# Reshaping a nanobody against arylmalonate decarboxylase

The target is arylmalonate decarboxylase from Thermoplasmatales: MIRIGLIIPANNAAIEYDLYNMPHYDMSFHFTRMRSTGGCEPRDVKQFKRDLNNAFKMLEWSDIIVYGRTYGTHKNMDSIIEILKNPIIPEIAVKNFLNDNNYRSVFIGTPYIYERAKKESEFFNDYNVTGFFYMNKIYGIDISNTKPDEILSMLDENSDKIKDADAIYIACTALSTSNILNRIRDEFNRPVISENSAILYGIERALDININIPGL

The starting nanobody, numbered sequentially along its chain: QVQLQESGGGLVQPGGSLRLSCAASGFTFSTYAMSWVRQAPGEGREWVSAINYNGNITYYADSVKGRFTIARDNVKNTLYLLMDSLKSDDTAVYYCARSPGSGTKLELFKIWGQGTQVTVSS

In silico complex, binder last:
């Protein structure tokens, strides 16, 4: 039994389902929730670090720690890595996936409002981002309620930009994709990685195992 | 084939210094955290130090803090351990290992070098 400790957003109603709906062998997932104070980055960094350390202490018996959030990663990544002692971070796992396969271009799908989607695209500026979509969702529960057909429709509308990409990245741990990852890969003939499947990819790398992750 | 090969061990007097190197091949070195682990004669393995993928964040066991420095060169695919103020209880085989993320649980480490002997004696 390998115990995976995850720190997730308070309003994420999808990640538990997504992770257990994908191959997880002898892994068990253990979740601690953290609130955000709005926006993509903490305004009070000292409080953020205290809250993060407290969440870590509740999960430090875990074999592997996952920071299952995007909150704070663009400006406070080093603090997250230091406090959680080199955790798996979905956005970094996506970059590792791209690098491991020599993928230089990526299409990015997000549930976010435009400004947040644009910032997510900019986080991947080391790659050729061929395009991105946004769905104007703000709250984690609204993102978690996104139906698979909404995601597929946005991808279909962007088929020309996907054709130019080596891979598809679907952002947000609150956006459920586990049921459609293989369909997306097959329809667009491109590997597709979500933040939730990227968690499994990070575990695969960490333990040098093959998880048979859908979409890849 | 994934390989790690340590070098730079040897005999040194107490208070002396050594620099260990670990050459990595067969994987994308710059995307993995790395560790040094040591094993003293007749003892189990002891995690010593770790460094994250880009070198910005380092970790040390309490027994070596202030005396050892971990570093990496992602262009040369090489991991380093600079050991200063060496003591007799630092005598061990030192292993380079690919770290499995946030833990120091050695049973989770899958990729190891063959080790290099460090002996501290007068």
């Amino acid at each position: 039994m390998i115990r995976i400790g995850l720190i997730i957003p308070a309003n994420n109603a999808a990640i538990e389902y997504d992770l257990y709906n994908m191959p997880h062998y002898d892994m068990s997932f253990h979740f601690t929730r953290m609130r955000s104070t709005g926006g993509c980055e903490p305004r009070d960094v000292k409080q953020f670090k205290r809250d993060l350390n407290n969440a870590f202490k509740m999960l430090e018996w875990s074999d592997i720690i996952v920071y299952g959030r995007t909150y704070g990663t663009h400006k406070n990544m080093d603090s997250i890595i230091e406090i959680l002692k080199n955790p798996i971070i979905p956005e970094i796992a996506v970059k590792n996936f791209l690098n491991d396969n020599n993928y230089r271009s990526v299409f990015i799908g997000t549930p976010y409002i435009y400004e947040r989607a644009k910032k997510e695209s900019e986080f991947f500026n080391d790659y050729n981002v061929t395009g991105f979509f946004y769905m104007n969702k703000i709250y984690g529960i609204d993102i978690s309620n996104t139906k698979p057909d909404e995601i597929l429709s946005m991808l279909d509308e962007n088929s020309d930009k996907i054709k130019d990409a080596d891979a598809i990245y679907i952002a947000c741990t609150a956006l459920s994709t586990s049921n459609i990852l293989n369909r997306i890969r097959d329809e667009f003939n491109r590997p597709v990685i979500s933040e939730n499947s990227a968690i499994l990819y990070g575990i695969e790398r960490a333990l040098d195992i093959n998880i048979n992750i859908p979409g890849l | 084939q994934v390989q790690l090969q340590e070098s730079g061990g040897g005999l040194v007097q107490p208070g002396g210094s050594l620099r260990l190197s670990c050459a990595a091949s067969g994987f994308t070195f710059s995307t993995y955290a790395m560790s040094w682990v040591r094993q003293a004669p007749g003892e189990g393995r002891e995690w010593v130090s770790a460094i994250n993928y880009n070198g910005n964040i380092t970790y040390y066991a309490d027994s070596v803090k202030g005396r050892f420095t971990i570093a990496r060169d992602n262009v040369k695919n090489t991991l380093y351990l600079l050991m200063d103020s060496l003591k007799s209880d630092d005598t061990a085989v030192y292993y380079c290992a690919r770290s499995p993320g946030s833990g120091t649980k050695l049973e989770l480490f899958k990729i190891w070098g063959q080790g290099t002997q460090v002996t501290v004696s007068s």

All structures and effects on binding described here are computed predictions, not measurements.

## CDR2 and the neighboring loops

The first mutant changes Ile57 to His in CDR2, and it is expected to hurt binding compared with the starting nanobody, our reference. Ile57 lies against the target's Asp78, Ile81 and Glu82, whereas the mutant has no reliable bound structure. A polar ring may be a poor substitute for a branched hydrocarbon on this helix.

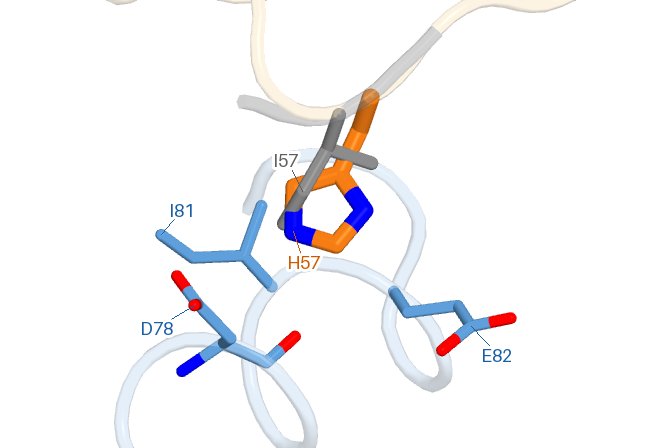
Ile57 to His, with the old side chain in gray, the new one in orange, and the target's Asp78, Ile81 and Glu82 in blue. In every panel, a dashed line is a polar contact in that particular model; the description keeps to bonds found in a majority of the models.

In CDR3, Ser102 to Tyr, Thr104 to Ile and Lys110 to Gly are together expected to hurt. Ser102 hydrogen bonds to the target backbone at Ile65 and Asn86, but tyrosine keeps only the contact with the target's Lys85. Gly110 gives up contact with the target's Asp208, and neither residue at 104 makes a lasting contact. Either loss could contribute.

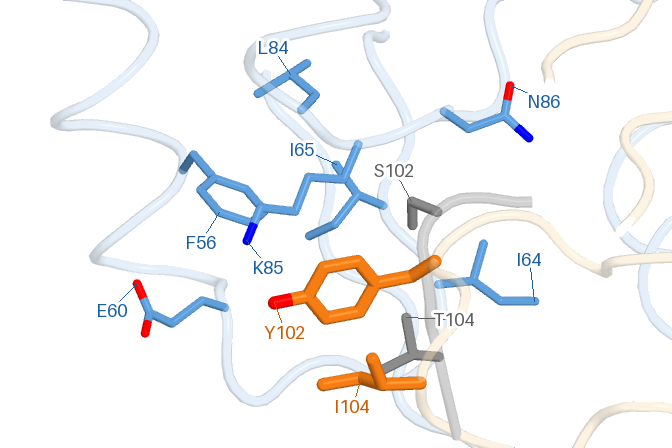
Ser102 to Tyr and Thr104 to Ile, with target residues including Ile65, Lys85 and Asn86.

Combining Thr28 to Ser and Thr31 to Ile in CDR1 with Tyr59 to Arg in CDR2 is expected to hurt badly. In the reference, Thr28 grazes the target's Asp100, Thr31 hydrogen bonds to its Arg205, and Tyr59 bonds to its backbone at Ile81 and Asn86. The mutant cannot be placed with confidence, perhaps because two bonding hydroxyls are gone.

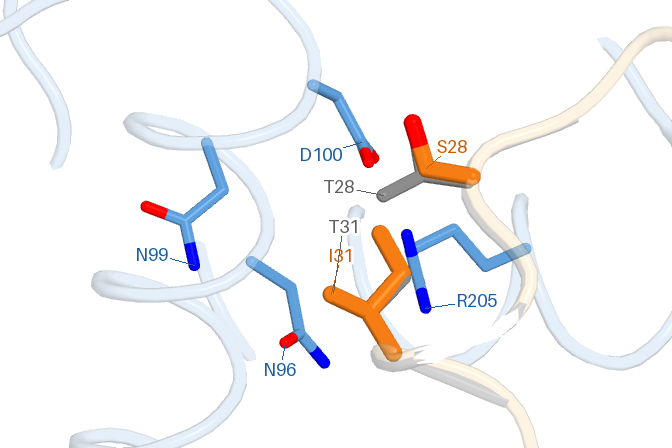
Thr31 to Ile and Thr28 to Ser, laid onto the reference pose near the target's Asp100 and Arg205.

Thr31 to Ile, now paired with Lys105 to Arg in CDR3, is expected to hurt greatly. Lys105 forms a salt bridge with the target's Asp63 and a hydrogen bond to the backbone of its Trp61. Arginine keeps the charge in a broader group that may not fit, but the mutant's pose is uncertain and either change could be responsible.

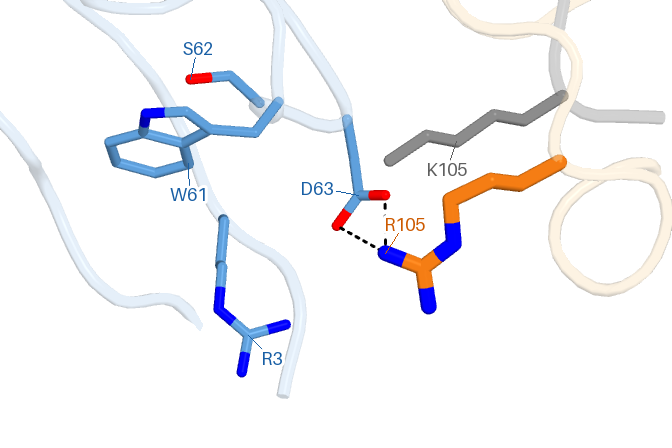
Lys105 to Arg beside the target's Arg3, Trp61, Ser62 and Asp63.

## CDR3 around the target's Asp208

Changing Arg98 to Lys is expected to make little difference. Both side chains form a salt bridge with the target's Asp208, suggesting that charge matters more than shape here. The nanobody's Ile111 gains contact with that aspartate, while its Pro100 loses contact with the target's Ala206. The reference keeps Arg98.

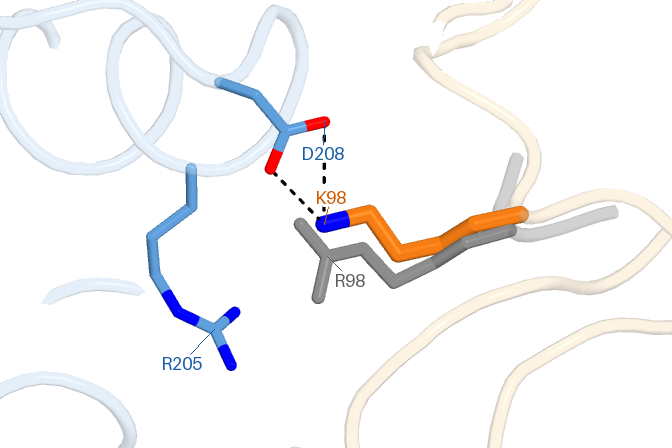
Arg98 to Lys with the target's Arg205 and Asp208.

Further along CDR3, Ile111 to Arg is expected to help. Isoleucine only brushes the target's Asp208, while arginine forms a salt bridge with it. A marginal hydrophobic contact thus becomes a charge pair, the likely source of the gain. This mutant becomes the reference.

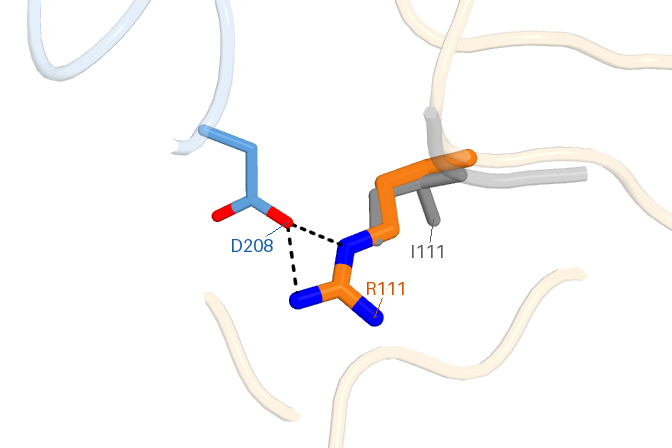
Ile111 to Arg next to the target's Asp208.

Arg98 to Glu with Leu108 to Tyr is expected to hurt severely, and no dependable pose emerges. Glutamate puts a negative charge where Arg98 pairs with the target's Asp208, probably causing repulsion. Tyrosine may also be too bulky where Leu108 rests against the target's Asp63 and Leu207.

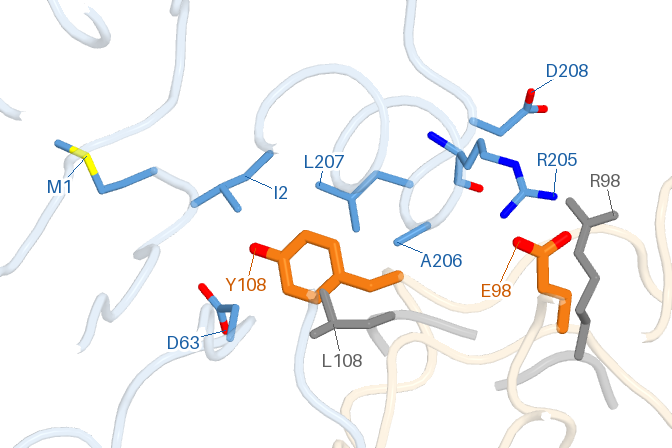
Leu108 to Tyr and Arg98 to Glu, with target residues including Asp63, Leu207 and Asp208.

A mutant carrying Arg98 to His, Ser102 to Asp and Leu108 to Met is expected to hurt a great deal. Its placement is unresolved, so only the old contacts offer clues. Histidine, mostly neutral, would pair poorly with the target's Asp208, and aspartate lacks the hydroxyl with which Ser102 bonds to the target backbone.

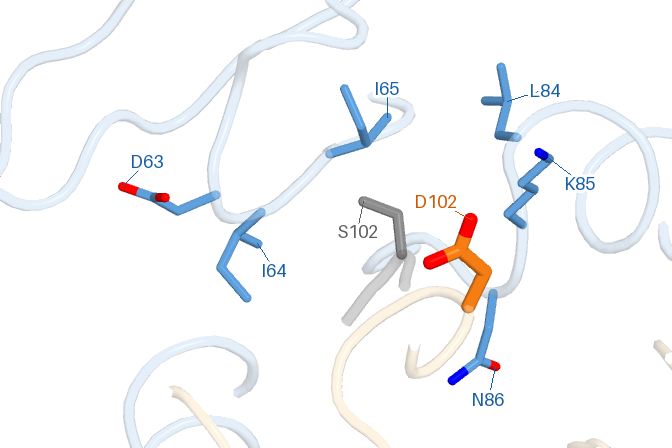
Ser102 to Asp, laid onto the reference pose near the target's Asp63, Ile65, Lys85 and Asn86.

## The loops along the target's helices

In CDR1, Thr31 to Tyr plus Tyr32 to Ser is expected to hurt. Both original residues hydrogen bond to the target's Arg205, and Tyr32 also leans against it. Ser32 keeps only a hydrogen bond, while Tyr31 turns to the target's Ile92, Lys95, Asn96 and Asp126. The nanobody's Thr28 gains contacts too, but these additions apparently do not offset the reduced hold on Arg205.

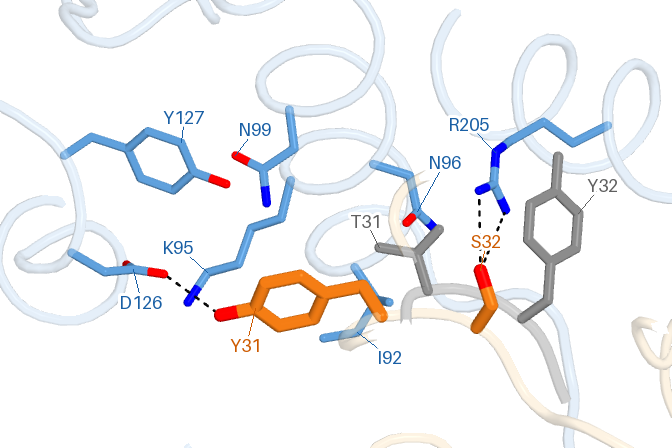
Thr31 to Tyr and Tyr32 to Ser among the target's Ile92, Lys95, Asn96, Asp126 and Arg205.

When Asn54 to Ile in CDR2 accompanies Ser102 to Tyr and Lys110 to Gly, the set is expected to hurt. Ile54 finds a new contact with the target's Ile81, and Tyr102 reaches its Phe56 and Glu60. However, serine's hydrogen bonds disappear, the pose shifts, and the nanobody's Ile57 leaves the target's Asp78 and Ile81. New contacts seem to come at the expense of established ones.

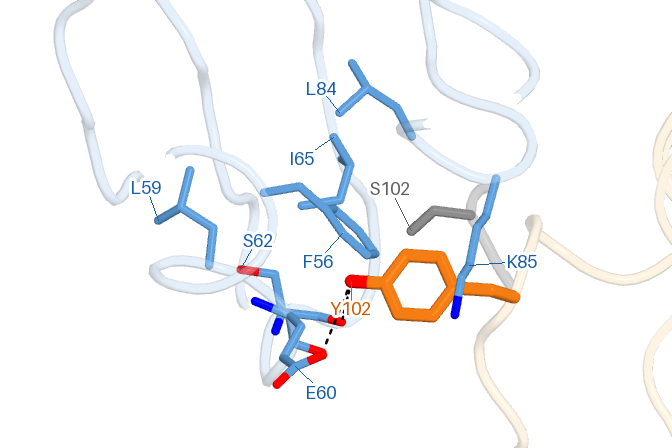
Ser102 to Tyr with target residues including Phe56, Glu60, Ile65 and Lys85.

On its own, Ile57 to Leu is expected to hurt sharply. Leucine still meets the target's Ile81 and Glu82 but misses Asp78, and the nanobody's Tyr59, Gly101 and Lys105 lose contacts as well. Because the two side chains are isomers, the position appears to need a particular shape beyond hydrophobicity.

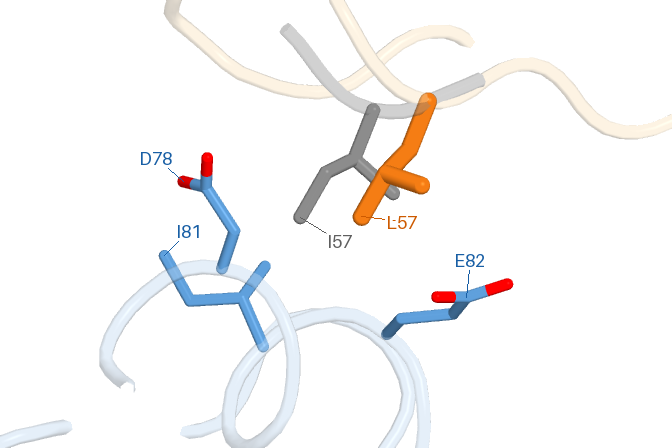
Ile57 to Leu against the target's Asp78, Ile81 and Glu82.

Back in CDR1, Thr28 to Asn is expected to help. Threonine skims the target's Asp100, and asparagine lightly touches both it and Asn99. Meanwhile, the nanobody's Gly101 loses a backbone hydrogen bond to the target's Asn86. These contacts do not explain the gain. Asn28 joins Arg111 in the reference.

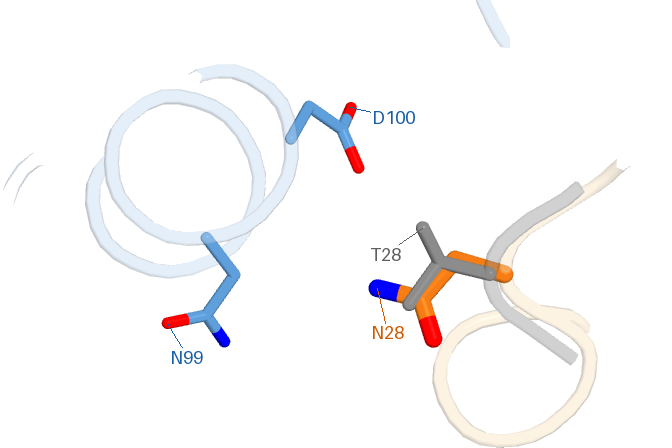
Thr28 to Asn near the target's Asn99 and Asp100.

## CDR2 and CDR3, from the target's Ile81 to its Asp208

Asn56 to His and Ile57 to Lys in CDR2, with Gly101 to Ser in CDR3, are expected to hurt heavily. No trustworthy complex is modelled. Asn56 and Gly101 have only glancing contacts in the reference, so the loss of the well-packed Ile57 is the leading suspect, in line with both single changes there.

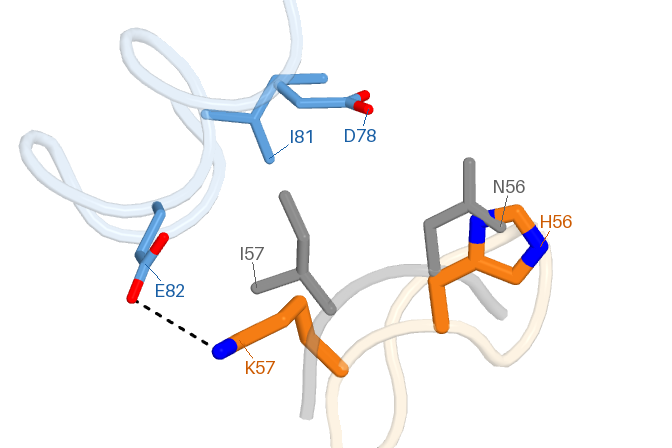
Ile57 to Lys and Asn56 to His with the target's Asp78, Ile81 and Glu82.

The pairing of Gly55 to Thr in CDR2 with Lys110 to Gly is expected to help. Position 55 makes no stable contact before or after, but its neighbors engage: Asn52 and Asn54 hydrogen bond to the target's Asn86 and Asp78, respectively, and Tyr53 meets its Ile81. Gly110 largely lets go of the target's Asp208. Threonine may steady CDR2, although its effect is not isolated. Both changes enter the reference.

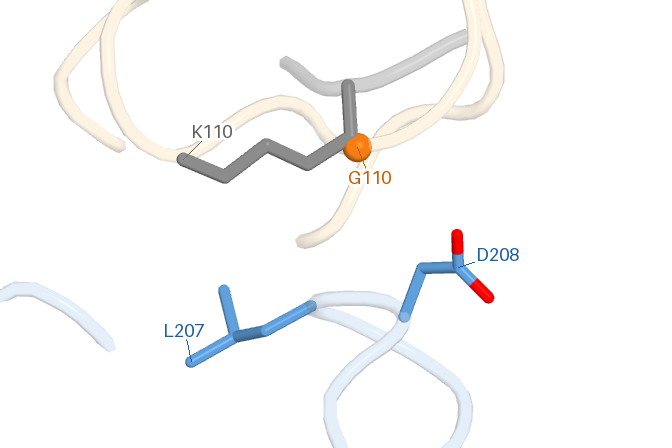
Lys110 to Gly beside the target's Leu207 and Asp208.

Tyr59 to Trp, Pro100 to Gly and the reversal Gly110 to Lys are jointly expected to help. In the reference, Tyr59 rests on the target's Lys85, while the larger tryptophan also covers its Ile81 and Asn86. Lys110 settles against the target's Leu207 and Asp208. Gly100 gives up proline's packing on the target's Ala206 and Leu207, but may free the loop, where Ser102 gains a backbone hydrogen bond to the target's Asp63. The credit cannot be divided, and all three changes carry forward.

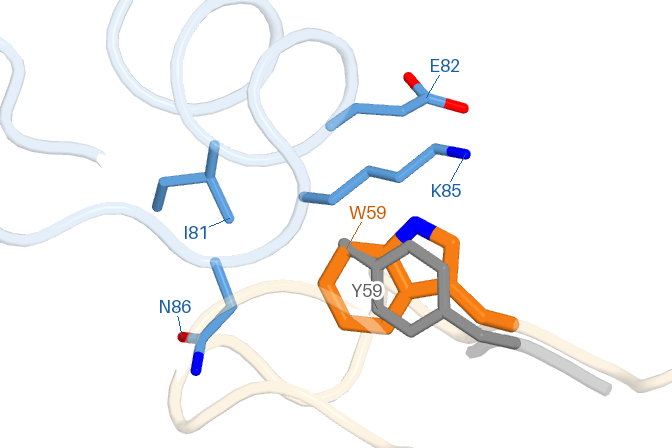
Tyr59 to Trp with the target's Ile81, Glu82, Lys85 and Asn86.

Introducing Ala33 to Arg in CDR1 and Asn52 to Arg in CDR2 is expected to hurt badly. Ala33 just reaches the target's Asn86, while Asn52 hydrogen bonds to it and touches the target's Ile81. Two long, positive side chains probably crowd this spot, though there is no credible pose to confirm it.

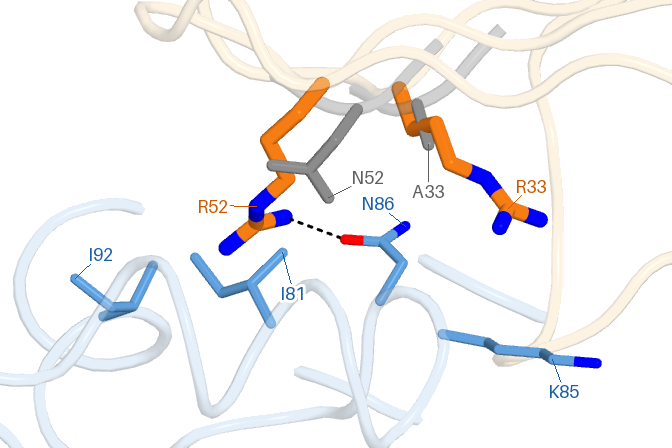
Asn52 to Arg and Ala33 to Arg around the target's Ile81, Lys85, Asn86 and Ile92.

## The whole interface

The best design overall has this sequence: QVQLQESGGGLVQPGGSLRLSCAASGFNFSTYAMSWVRQAPGEGREWVSAINYNTNITWYADSVKGRFTIARDNVKNTLYLLMDSLKSDDTAVYYCARSGGSGTKLELFKRWGQGTQVTVSS

It carries Thr28 to Asn, Gly55 to Thr, Tyr59 to Trp, Pro100 to Gly and Ile111 to Arg, with Lys110 restored. It is predicted to bind far better than the starting nanobody, in a confidently modelled complex where Asn28 now hydrogen bonds to the target's Asp100.

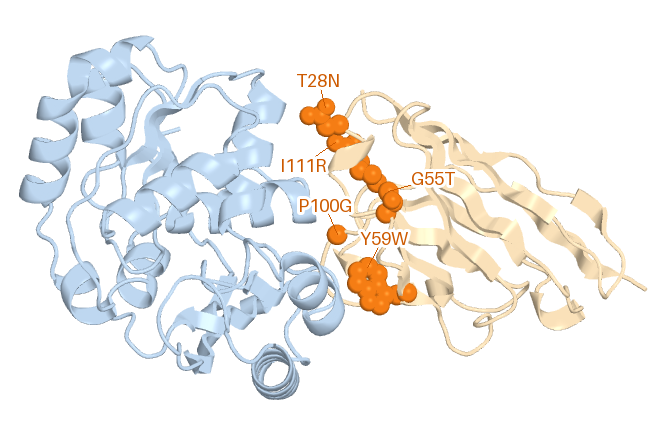
The final complex, with the target in pale blue, the nanobody in pale orange, and side chains that differ from the start as orange spheres.

The predictions favor positive CDR3 side chains opposite the target's acidic loops: arginine or lysine at 98 and arginine at 111 for its Asp208, with Lys105 retained for its Asp63. They also favor keeping the small Ser102, which bonds to the target backbone, and Thr31 and Tyr32, which hold the target's Arg205. The support for Thr31, Tyr32, Ser102 and Lys105 comes only from combined changes.

Across the target's Asp78 to Asn86, the favored CDR2 offers isoleucine at 57, aromatic rings at 53 and 59, and hydrogen bonding asparagines at 52 and 54. The predictions argue against replacing Ile57, even with leucine. They also disfavor combinations that remove the positive charge at nanobody position 98, put tyrosine or aspartate at 102, or place arginines at 33 and 52.